# A nanobody against a Bacteroidota lipoprotein

The target is a lipoprotein from Bacteroidota, possibly just one domain of it.

Target sequence: MSRIILLAFILVSCNAAKPQATINPQQLAEVVLGKGLQEFYNESQTHILFVQQAAAYPNQPIKFLIIEKASGKALFEKSFRPGYVKWLNNNTIEYEDLPGIARQNEGNYIKTWTIPPAAQAH

Starting nanobody: QVQLQESGGGLVQAGSSLRLACAATGSTSRIRYTGWYRQAPGKQRGMVAIISRDGNTAYADSVKGRFTISRDNAKNTVYLQMNSLKPEDTATYYCHAAVFRSVGGGLYTIDYWGQGTQVTVSS

Both chains are numbered sequentially, without antibody numbering. The target's site includes a loop (P19 to I23), a largely hydrophobic helix (Q27 to L33), a strand (K73 to E77), and K63 and W113. Every structure and outcome here comes from computation, not experiment. Each trial makes substitutions in the parent, the best nanobody so far.

## CDR1 and CDR2 at the helix

Q: What does Y33N+I50S, in CDR1 and CDR2, do in trial 1?

A: Predicted affinity falls sharply. In the parent, Y33 rests on target L28 and V32, and I50 on target I23, L28 and V31. The variant has no reliable pose. Smaller polar side chains probably cannot cover this hydrophobic patch, though either substitution could be responsible.

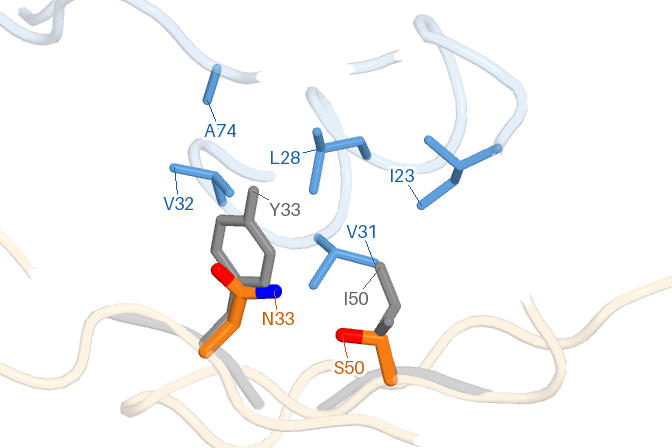
Y33N+I50S overlaid on the parent's pose by target I23, L28, V31 and V32, with old side chains gray, new ones orange and target residues blue. Dashes in these pictures mark polar contacts in a single prediction; only those that persist from model to model count as bonds in the text.

Q: How does D54S, in CDR2, fare in trial 2?

A: It is predicted to bind worse. D54 only grazes target V32, and serine makes no consistent contact. So small a difference explains little, although the lost negative charge may matter.

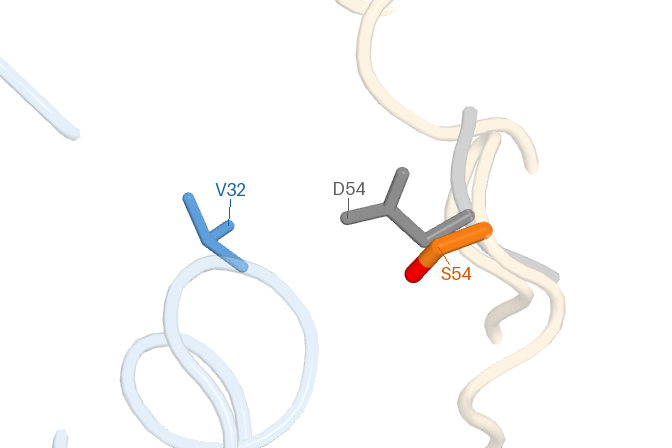
D54S beside target V32.

## CDR3 at the strand

Q: Trial 3 tries G105P. What follows?

A: Predicted affinity is about unchanged, and the parent stays. The backbone of G105 hydrogen-bonds to target K78, whereas proline, which has no backbone NH, just brushes target F76 and W113. Binder L107 loses its backbone bond to target E77, and I50 and Y108 lose some packing, suggesting that these contacts are dispensable.

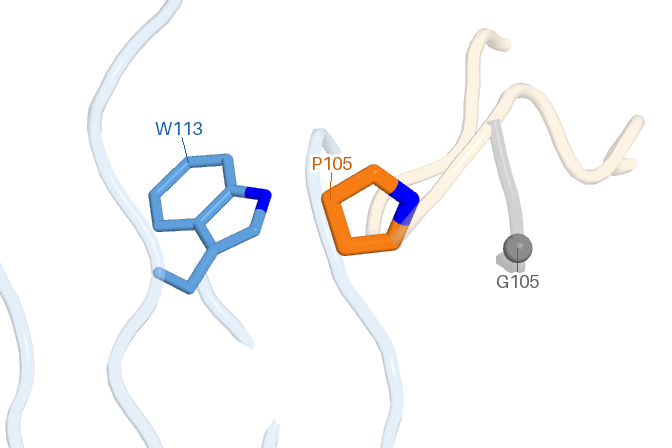
G105P near target W113, with the parent overlaid on the new pose.

Q: What comes of T109R in trial 4?

A: The modelled interface deteriorates. T109 hydrogen-bonds to target K73 and the backbone of A74. The variant adopts a different pose, in which R109 pairs backbone to backbone with target G83. A long, positive side chain may be unwelcome beside K73.

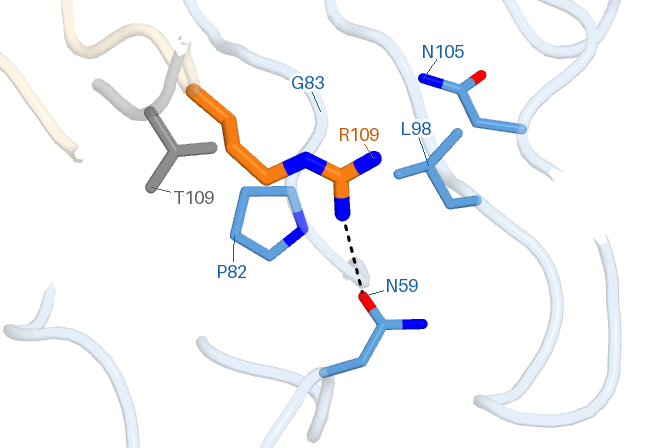
T109R near target P82, G83 and L98, with the parent overlaid on the new pose.

## CDR2 and the loops around it

Q: Trial 5 makes S52F+Y59L in CDR2. What is the result?

A: The variant is predicted to bind far worse, with no dependable pose. S52 sits against target V31 and hydrogen-bonds to its backbone, which phenylalanine's bulky ring cannot do. Y59 bonds to target Q27 through its backbone, which leucine retains, so position 52 is the likelier cause.

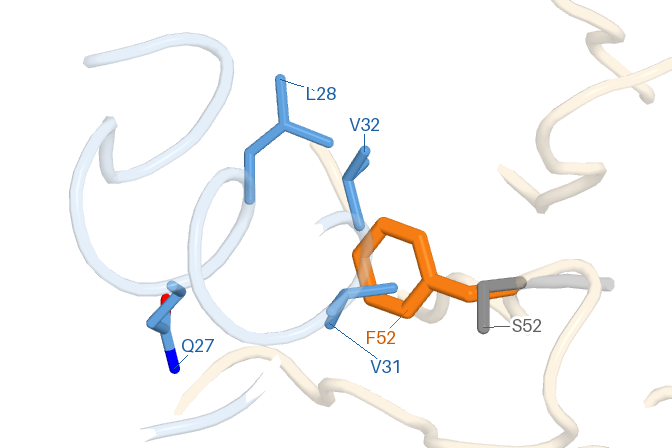
S52F overlaid on the parent's pose by target Q27, L28, V31 and V32.

Q: What happens with A58Q+G106A, in CDR2 and CDR3, in trial 6?

A: Predicted affinity rises, and this becomes the parent. A58 only packs against target Q27, while the longer glutamine also reaches V31 and hydrogen-bonds to Q27 and E30, suiting the helix's polar side. G106 skims target F76, whereas alanine's methyl meets target P116.

The pose also shifts. Binder F100 settles on target A74, G105 hydrogen-bonds to target W113, and L107 pairs with the backbone of target L75. Binder M47 leaves target T22 and I23, and I50 leaves L28. Neither substitution can be credited alone.

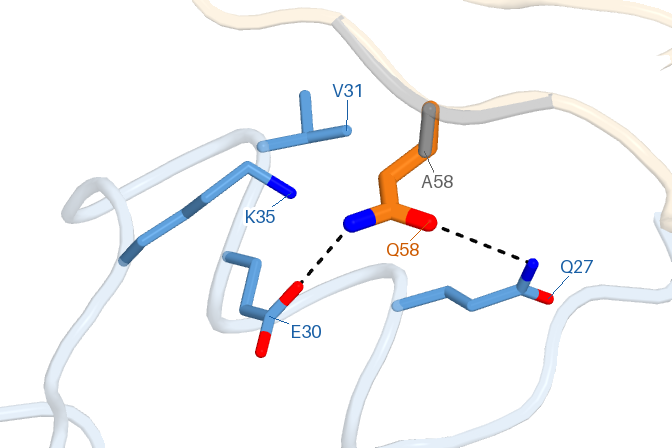
A58Q with target Q27, E30, V31 and K35, the parent overlaid on the new pose.

Q: Where does S52L+T109W, in CDR2 and CDR3, lead in trial 7?

A: The modelled interface deteriorates greatly, and no clear pose emerges. T109 now hardly reaches target K73, so it has little contact to lose, though tryptophan could crowd the strand. Leucine cannot reproduce the hydrogen bond from S52 to the backbone of target V31.

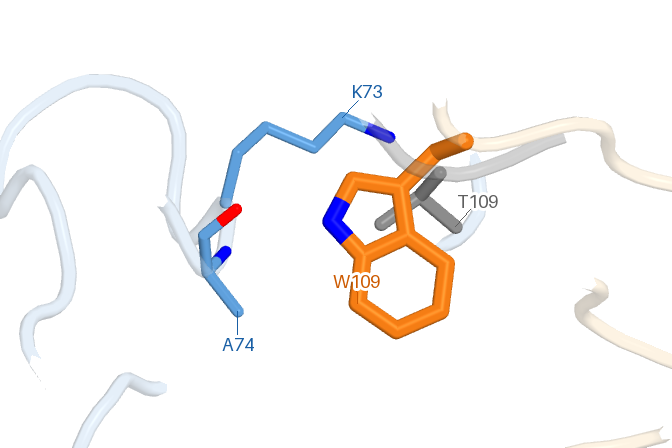
T109W overlaid on the parent's pose by target K73 and A74.

Q: Trial 8 combines R32F in CDR1 with N56D in CDR2. How does it do?

A: Predicted affinity drops steeply, leaving the pose uncertain. R32 lies against target V32, hydrogen-bonds to its backbone and forms a salt bridge with target E77, despite the like charge of nearby K63. Phenylalanine can make neither polar interaction. N56 packs against target V31 and bonds to its backbone, but aspartate has no side-chain donor for a carbonyl. Either loss could account for the result.

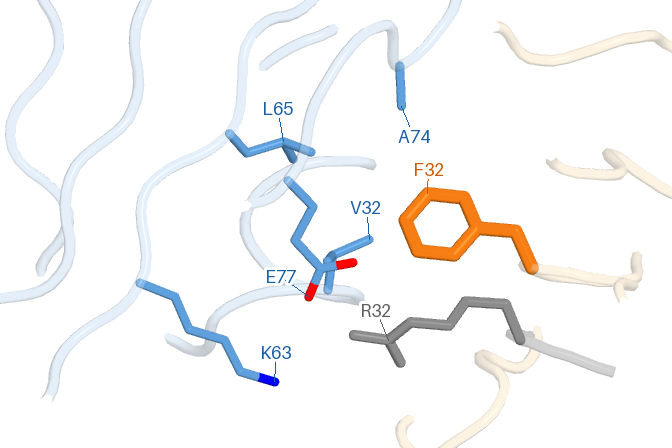
R32F among target V32, K63, A74 and E77.

Q: What is the effect of S52T+Y59K, in CDR2, in trial 9?

A: It is predicted to bind much worse and finds no reliable pose. Threonine keeps a hydroxyl, so losing the donor to target V31 cannot explain every result at position 52. Space may be too tight even for an extra methyl. Alternatively, lysine may disturb the backbone bond from position 59 to target Q27.

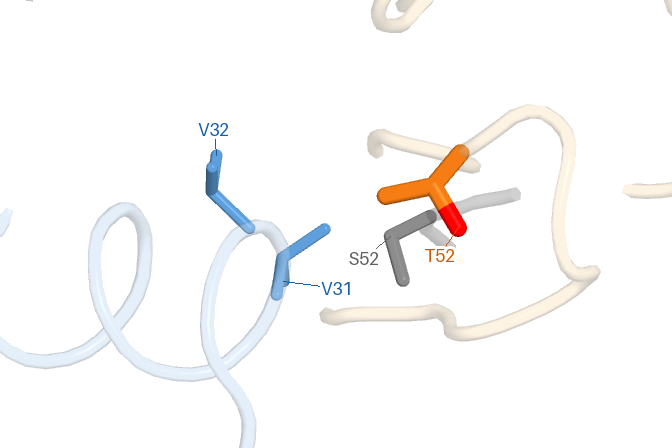
S52T beside target V31 and V32.

## CDR3 and the edges of the site

Q: What does G105Y, in CDR3, bring in trial 10?

A: Predicted affinity falls. Tyrosine keeps glycine's backbone bond to target W113 and adds packing against P116. However, binder L107 loses its packing with target E77, and framework R45 trades target P19 for A21. Accommodating the ring may cost more than its new contact provides.

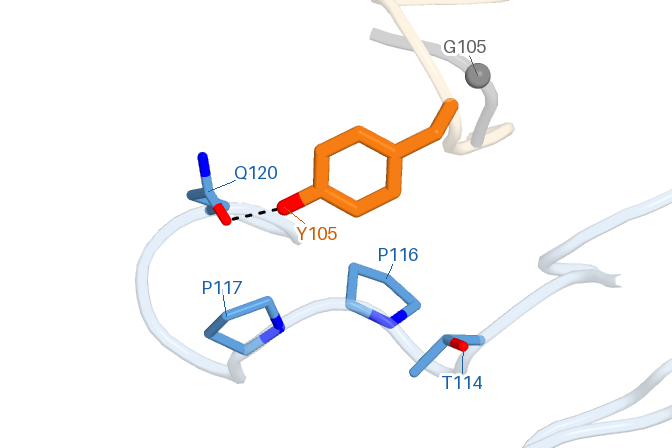
G105Y near target T114, P116, P117 and Q120, with the parent overlaid on the new pose.

Q: Trial 11 pairs D54E in CDR2 with V103A in CDR3. What happens?

A: The modelled interface improves, and both substitutions are carried forward. D54 grazes target V32, while the longer glutamate also lightly touches V31 and K63, whose positive charge may attract it. V103 has no lasting contact, and alanine only brushes target H122. Framework Y37 gains hydrogen bonds to the backbone of target A21 and T22, which may help, but the substitutions' separate effects are unknown.

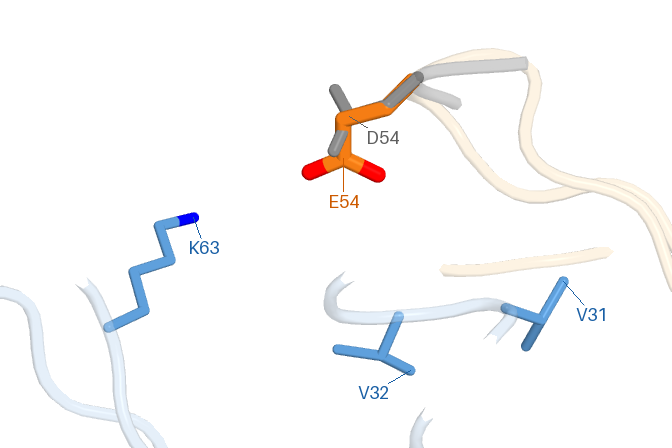
D54E beside target V31, V32 and K63.

Q: How does N56V+F100Y, in CDR2 and CDR3, compare in trial 12?

A: Predicted affinity falls a long way. Valine still packs against target V31 but lacks asparagine's hydrogen bond to its backbone. F100 rests on target A74, whereas tyrosine bonds to E77 instead. Binder Y37 loses its bonds to the target loop, and I50 leaves target I23. New packing by binder Y33, Q44 and R45 apparently does not compensate.

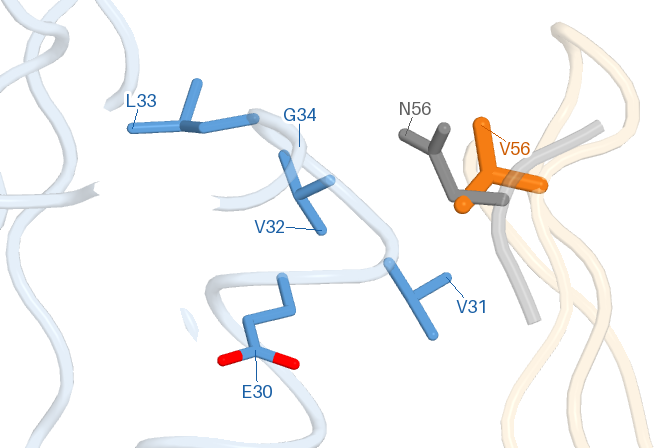
N56V beside target E30 to G34.

Q: What does trial 13 show for Y108E, in CDR3?

A: It is predicted to bind better and becomes the parent. In the shifted pose Y108 only skims target A121, and glutamate has no regular partner. Binder Q58 gains packing against target E30, but the contacts do not clearly explain the gain.

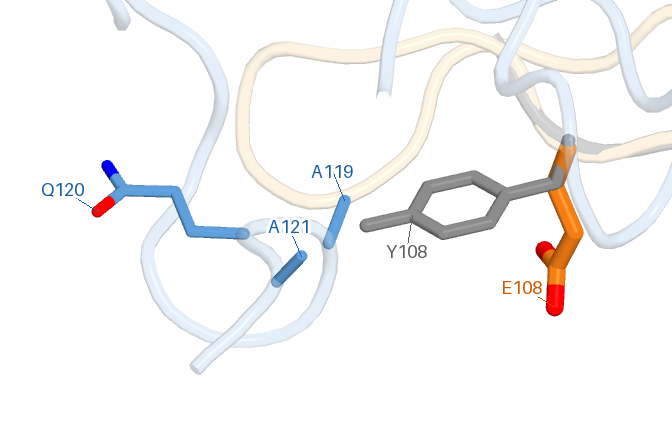
Y108E near target A119, Q120 and A121.

## CDR2 at the helix end

Q: What follows from E54Y+N56L in trial 14?

A: The modelled interface deteriorates. Tyrosine gives up glutamate's charge and its light contact with target V32 and K63. Leucine, like valine, packs against target V31 without the hydrogen bond. Binder R32 and Y37 lose bonds to the backbone of target V32 and T22, respectively, although L107 gains packing against target A74. Packing alone seems insufficient at position 56.

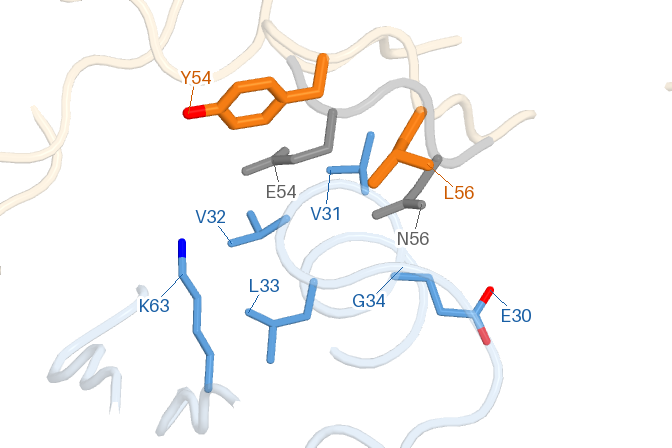
E54Y+N56L with target E30 to G34 and K63.

Q: What is the outcome of S52Y+E54R in trial 15?

A: The variant is predicted to bind far worse, with no convincing pose. Tyrosine is probably too large for serine's place against target V31, and arginine puts a positive charge where E54 approaches target K63. Either could contribute.

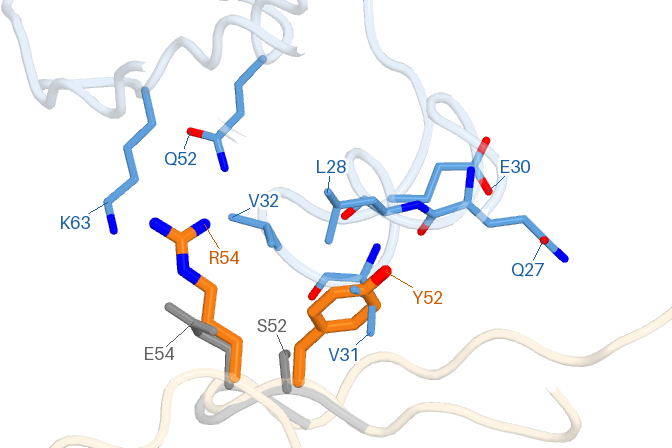
S52Y+E54R overlaid on the parent's pose by target V31, V32 and K63.

## The whole interface

The best design comes from trial 13 and carries D54E+A58Q+V103A+G106A+Y108E. It has a confidently modelled interface and is predicted to bind far better than the starting nanobody.

Final nanobody: QVQLQESGGGLVQAGSSLRLACAATGSTSRIRYTGWYRQAPGKQRGMVAIISREGNTQYADSVKGRFTISRDNAKNTVYLQMNSLKPEDTATYYCHAAVFRSAGGALETIDYWGQGTQVTVSS

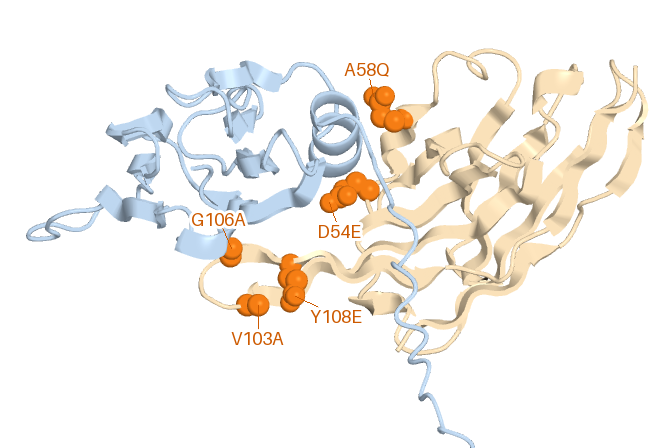
The final complex, with the target pale blue, the binder pale orange and the substituted side chains as orange spheres.

At the target's helix, the predictions favor hydrophobic cover from binder Y33 and I50, with hydrogen bonds to the backbone of target V31 and V32 from a small S52, an amide at 56 and R32. Binder R32 also pairs with target E77, and Q58 suits target Q27 and E30. An acidic residue seems preferred at binder position 54, near target K63. Much of this evidence comes from paired substitutions.

Along the target's strand, the favored design puts binder F100 on A74, pairs L107 with the backbone of L75, and sets D111 against K73. Small binder residues at 105 and 106 meet target W113 and P116, and glutamate is preferred to tyrosine at 108. Framework Y37 and R45 hold the target loop from P19 to T22.

The predictions argue against enlarging binder S52, shrinking Y33 and I50 to polar residues, replacing R32 or N56 with side chains that cannot donate a hydrogen bond, and placing tyrosine at 105 or arginine at 109.